Engineer: The target is the HRDC domain of ribonuclease D from Musicola paradisiaca.

Target sequence: KGRHLACLQKLADWRLRKARERDSAVNFIVREEHLGQVARYLPGSLGELGALGLSGPEIRYHGKTLLELVAETQTMDAAE

Starting minibinder: SLLDEVIDLYKSIKSFVDEAEKRGDISKEELKELKKSVDFMEKVLKAYLKEAKEKGGDPKDVSLAIHLFNEADYRFLMMLILYEEKREQ

Predicted complex (target, then binder):
Amino acid sequence: KGRHLACLQKLADWRLRKARERDSAVNFIVREEHLGQVARYLPGSLGELGALGLSGPEIRYHGKTLLELVAETQTMDAAE
Amino acid sequence: SLLDEVIDLYKSIKSFVDEAEKRGDISKEELKELKKSVDFMEKVLKAYLKEAKEKGGDPKDVSLAIHLFNEADYRFLMMLILYEEKREQ
Repeated sequence: KGRHLACLQKLADWRLRKARERDSAVNFIVREEHLGQVARYLPGSLGELGALGLSGPEIRYHGKTLLELVAETQTMDAAE
Repeated sequence: SLLDEVIDLYKSIKSFVDEAEKRGDISKEELKELKKSVDFMEKVLKAYLKEAKEKGGDPKDVSLAIHLFNEADYRFLMMLILYEEKREQ
């Protein structure tokens, strides 16, 4: 099962929507490498986001949303 | 093939950013962020690459070009996901 890939898809969907709303490049929302780290490690707290290297603004503005998207992936995986 | 499509999309994204850098059509900060995206895409793609065919995109409107790049980045990620899913089967 591709839980990490499902998470990456959710994160990419959300980031594109946010970038469209702000008329900006996707990396100004969350950097590509940070998006990959979140999908790889599936963090459960803001502190874990910081440990993965996300910036202060990324965590302040998007940290809660990132954690919610990760949690959605984990509940879907349990419904196997 | 699906891998050929991923390679072509990556080349289009890289070409777009390279041309924007040469012309100076976008801000240095936006260019820096786009280049980081290209660097990450390149690293991921190198794990799966052997051969590639060249295709280019050359949008002229900077705002439209940024949105096209964002869409291409999204499609690139989706194609990588599909590629990885097939390899796991």

Analyst: All structures and binding outcomes here are computed predictions, not measurements.

Engineer: Assuming the E5D+L9E+D73S variant were built, would it beat the starting binder?

Analyst: Probably not; it is predicted to fall far short, with no reliable placement on the target. Binder D73, on helix 3, forms a salt bridge with target R15 that neutral serine cannot keep. That may matter, though the two helix 1 edits could also contribute.

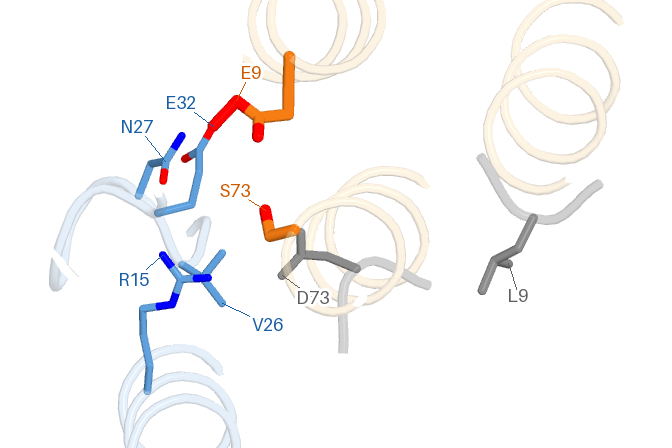
D73S and L9E with target R15, V26, N27 and E32, showing old side chains in gray, new ones in orange and target residues in blue. Each close-up shows one of several predicted models, with close polar atoms joined by dashes; the text counts only contacts that most of the models share.

Engineer: Suppose L80R were introduced. What would happen to binding?

Analyst: It would probably weaken. Binder L80, on helix 3, has no steady target contact, yet arginine leaves the docking uncertain. A long, charged side chain may fit poorly in this leucine's surroundings.

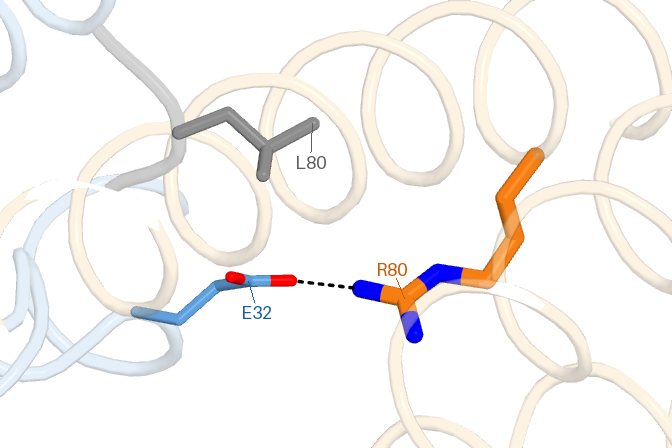
L80R with target E32, the old binder overlaid on the new pose.

Engineer: Does E5D+D18K+I66K cost us anything in binding?

Analyst: No, predicted binding gains greatly, making this the current lead. On helix 3, binder I66 only rests against target A25, whereas lysine also reaches target S24 and D23, pairing with the aspartate's charge and hydrogen bonding to its backbone. On helix 1, binder D5 picks up target N27 and R31, while binder K18 makes no steady contact. No single edit can take the credit.

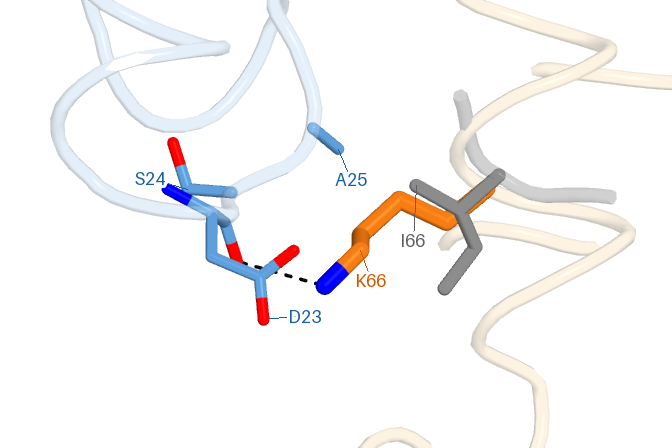
I66K with target D23, S24 and A25.

Engineer: If K66Y+D73R+E85A were built, would it beat the current lead?

Analyst: Probably not; modelled binding is far worse, with no dependable pose. These helix 3 edits remove salt bridges to target D23, R15 and K1, respectively, and binder R73 may also repel target R15.

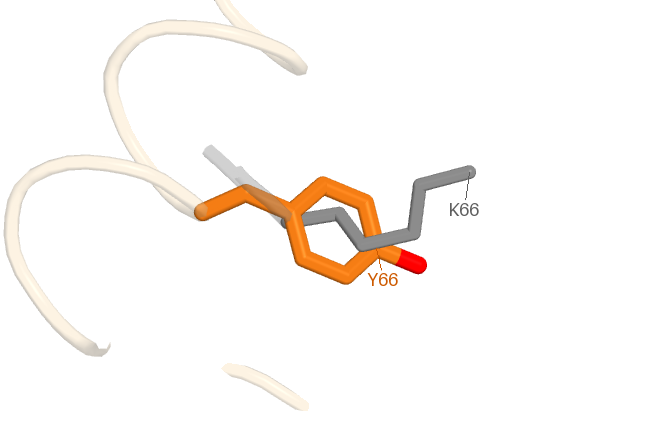
K66Y, the old binder overlaid on the new pose, with no target residue close enough to draw.

Engineer: Suppose we introduce F69Y. What happens?

Analyst: Probably little change, so the current lead stays. Either ring on helix 3 lies against target V26. The tyrosine hydroxyl adds a hydrogen bond to target N27, which may only repay the cost of shedding water.

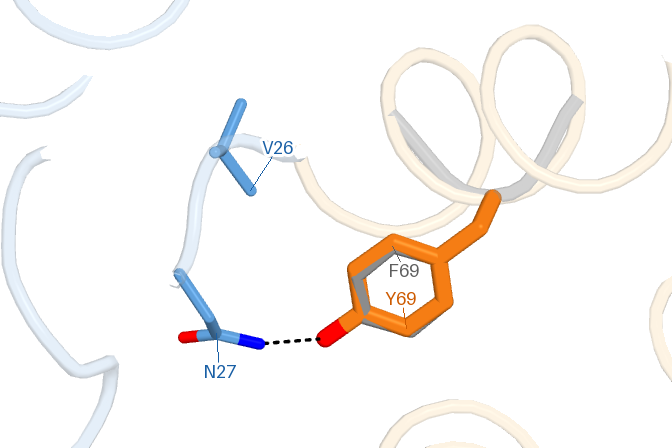
F69Y with target V26 and N27.

Engineer: Does D5E+A47K+M78A cost us anything?

Analyst: Yes, a large loss is predicted, and the placement becomes uncertain. Alanine removes most of the helix 3 methionine that meets target Q9, and lengthening binder D5 may upset its contacts with target N27 and R31. Binder A47, on helix 2, has no steady contact to lose.

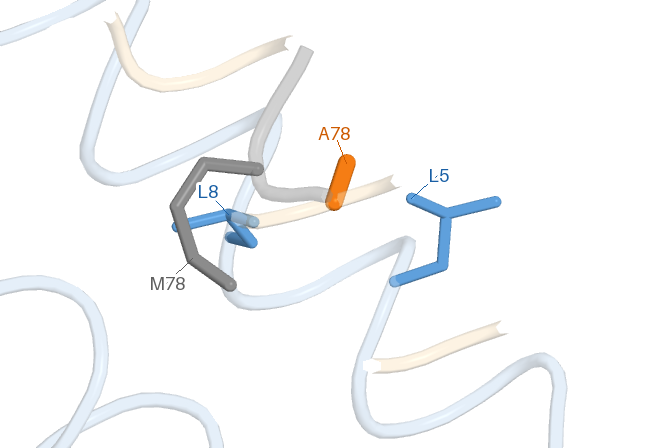
M78A with target L5 and L8, the old binder overlaid on the new pose.

Engineer: Would K66A+Y74H+I81K, once built, outdo the current lead?

Analyst: Probably not; it is expected to fall far short. Binder A66 keeps target A25 but loses D23 and S24. Further along helix 3, histidine preserves the tyrosine's contacts, while binder K81 trades target L8 for L5 and hydrogen bonds to target Q9. A charge beside those leucines may be unwelcome.

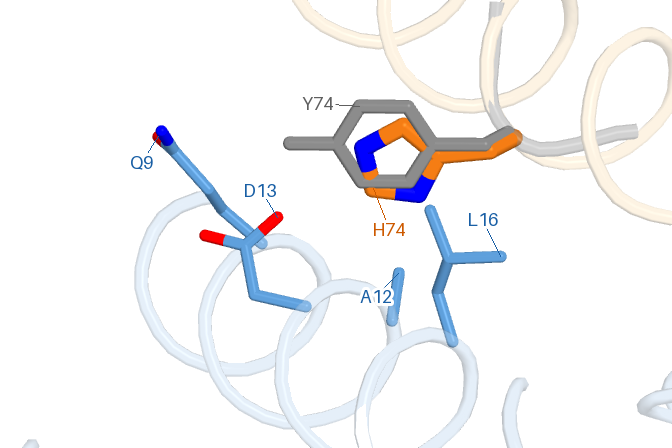
Y74H with target Q9, A12, D13 and L16.

Engineer: Suppose H67R were introduced. How would binding respond?

Analyst: It would likely improve slightly, and the edit is carried forward. In the current lead, H67 on helix 3 has no steady target contact. Arginine, longer and reliably positive, reaches target D23 to form a salt bridge.

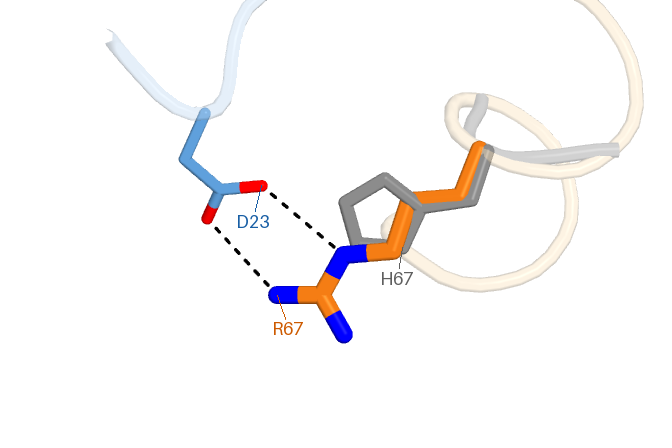
H67R with target D23.

Engineer: Is there a binding cost to L9E+S63R+D73S?

Analyst: Yes, a heavy predicted one, with no trustworthy pose. Binder L9 and S63 lack steady target contacts, but binder D73 pairs with target R15 and touches target V26. As in the first round, L9E and D73S come together, so losing that bridge cannot be separated from possibly destabilizing helix 1.

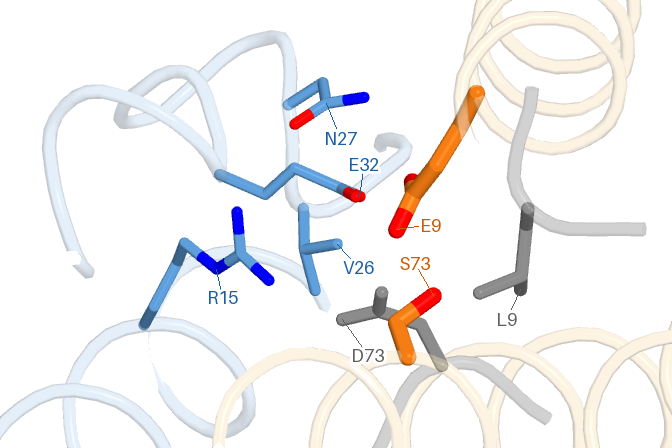
D73S and L9E with target R15, V26, N27 and E32.

Engineer: Assuming V6I+Y10F+E85L were built, would it beat the current lead?

Analyst: Probably not; computed binding is weaker. Binder L85 still meets target L5 but cannot keep the salt bridge to target K1. The helix 1 edits make no steady contact, yet they may shift neighboring binder D5, which loses its bridge to target R31. Binder F69 also leaves target V26.

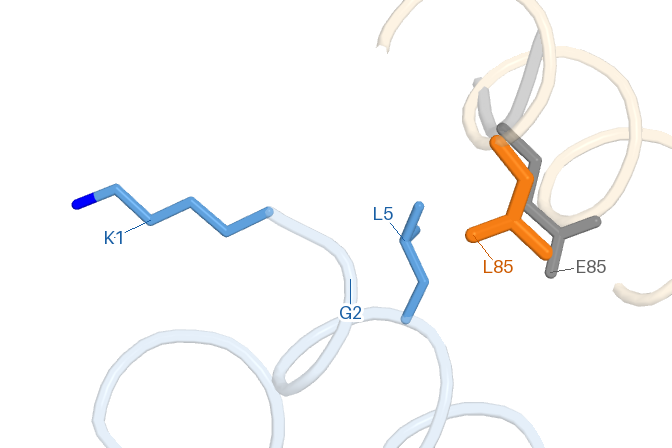
E85L with target K1, G2 and L5.

Engineer: What would happen with E71V+Y74R+E85Y?

Analyst: Binding would probably weaken sharply, and no convincing pose emerges. The helix 3 glutamates give up bridges to target R20 and K1. Binder Y74 covers target A12, D13 and L16, a partly nonpolar patch that may suit a ring better than arginine.

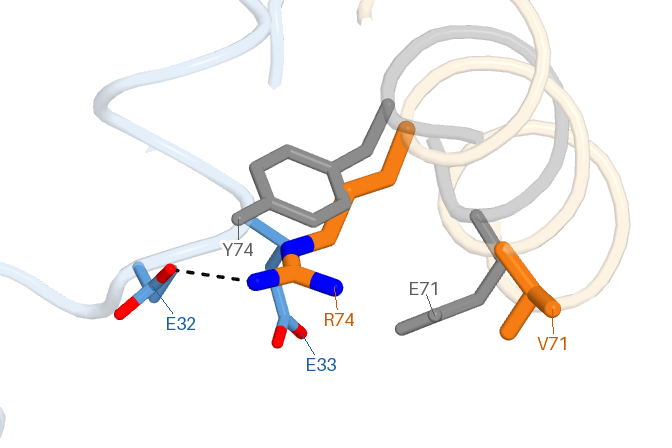
Y74R and E71V with target E32 and E33, the old binder overlaid on the new pose.

Engineer: Does L64E+K66I+Y74F cost us any binding?

Analyst: Yes, the predicted loss is large. Binder F74 covers the same patch but lacks the hydroxyl that bonds to target D13, and binder I66 loses target D23. Binder E64, on helix 3, makes no steady contact. Elsewhere, binder D5 disengages as binder K35, E42 and S63 engage, so the cause is hard to isolate.

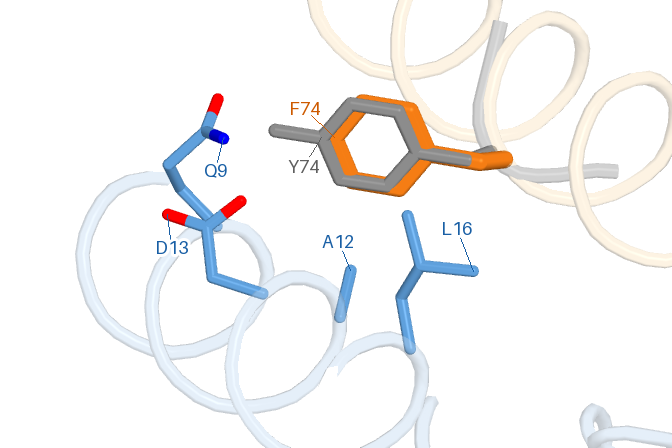
Y74F with target Q9, A12, D13 and L16.

Engineer: If K53R+D61L+L64K were built, would it surpass the current lead?

Analyst: Most likely, yes; predicted binding improves, and it becomes the current lead. None of these positions, on helices 2 and 3, steadily touches the target before or after, so the effect seems indirect. On helix 2, binder K35 now pairs with target E32, and binder E42 takes over target N27 and R31 from binder D5.

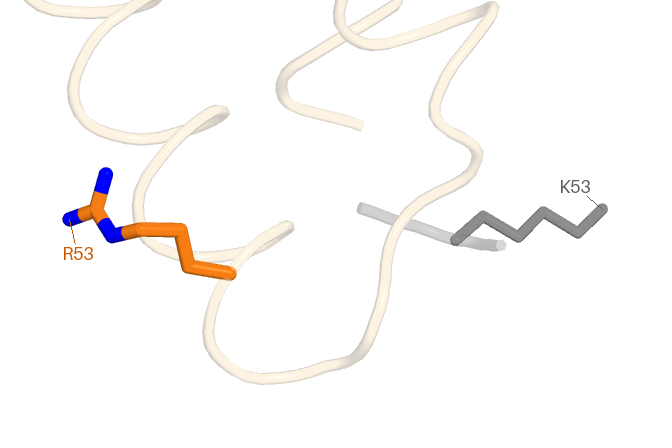
K53R, the old binder overlaid on the new pose, with no target residue near enough to show.

Engineer: Suppose K35R were introduced. What then?

Analyst: Binding would probably weaken greatly. Arginine keeps the charge but loses the bridge to target E32, and target N27 and R31 switch from binder E42 back to binder D5. The bulkier tip may not fit the arrangement that engages helix 2.

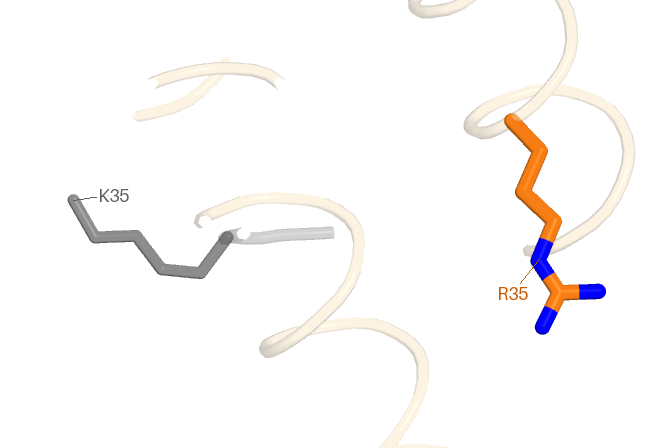
K35R, the old binder overlaid on the new pose, with no target residue in drawing range.

Engineer: Does K66I cost us anything?

Analyst: No cost is predicted; binding holds, and the current lead stays. Binder I66 gives up target D23 and S24 and rests against target R20 in a different pose. Lysine therefore seems dispensable here, which cautions against blaming earlier losses on this position alone.

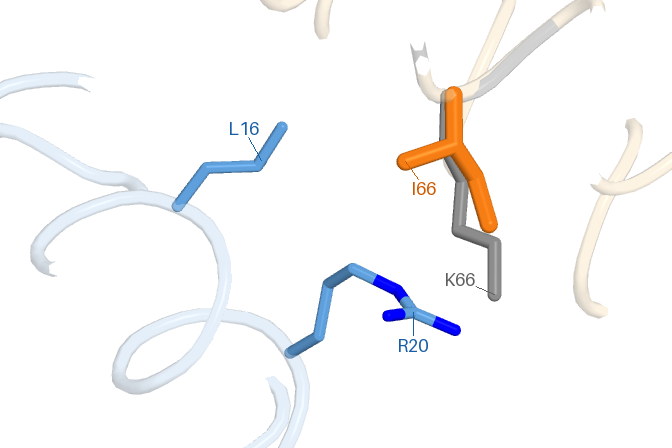
K66I with target L16 and R20, the old binder overlaid on the new pose.

Engineer: Assuming K66A+Y74W+E88W were built, would it beat the current lead?

Analyst: Probably not; it is modelled as far weaker, in a changed pose. Binder A66 loses target D23 and only grazes target L16 and R20. Binder W74, perhaps too bulky for the tyrosine's site, sits against target L5 and Q9 without the hydrogen bonds. Binder W88, at the end of helix 3, loses the glutamate's faint contact with target G2 and L5.

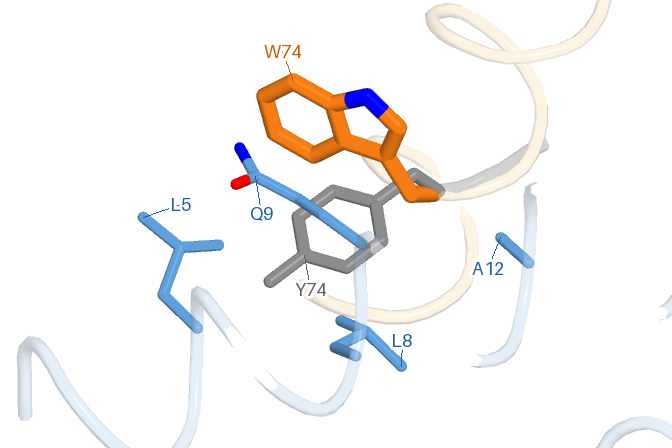
Y74W with target L5, L8, Q9 and A12, the old binder overlaid on the new pose.

Engineer: Which design comes out best?

Analyst: The one carrying E5D+D18K+K53R+D61L+L64K+I66K+H67R. It is predicted to bind far better than the start, with a confidently modelled interface.

Final sequence: SLLDDVIDLYKSIKSFVKEAEKRGDISKEELKELKKSVDFMEKVLKAYLKEAREKGGDPKLVSKAKRLFNEADYRFLMMLILYEEKREQ

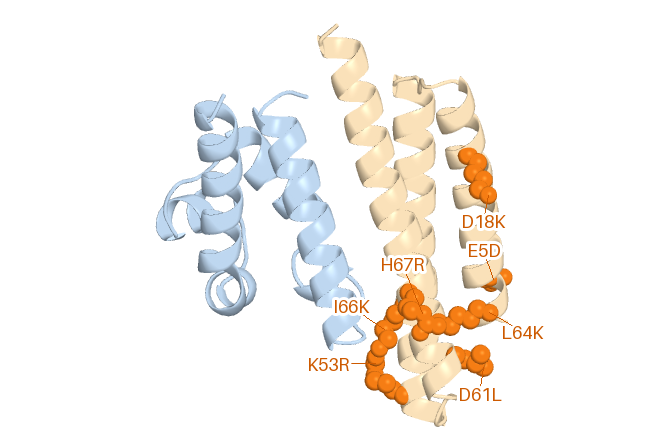
The whole final complex, with the target pale blue, the binder pale orange and side chains that differ from the start as orange spheres.

Engineer: What does this target want from a binder?

Analyst: The predictions favor a helix 3 face mixing nonpolar packing with matched charges. Binder Y74 covers target A12 and L16 while hydrogen bonding to target Q9 and D13. Acidic binder D73 pairs with target R15, and the amide of binder N70 bonds to the target backbone at S24 and V26. Nonpolar binder L77, M78 and I81 line target L8, Q9 and A12. None of these is edited alone, so their individual importance is inferred.

Single edits favor lysine over arginine at binder 35, facing target E32, and slightly favor arginine at binder 67, although its salt bridge is absent from the final interface. Binder 69 accepts phenylalanine or tyrosine. Binder 66 accepts lysine against target D23, or isoleucine in another pose.

The predictions disfavor arginine at binder 80 and combinations that replace binder D73, Y74 or E85. They also suggest caution with positions that make no target contact, since edits there can still rearrange the interface.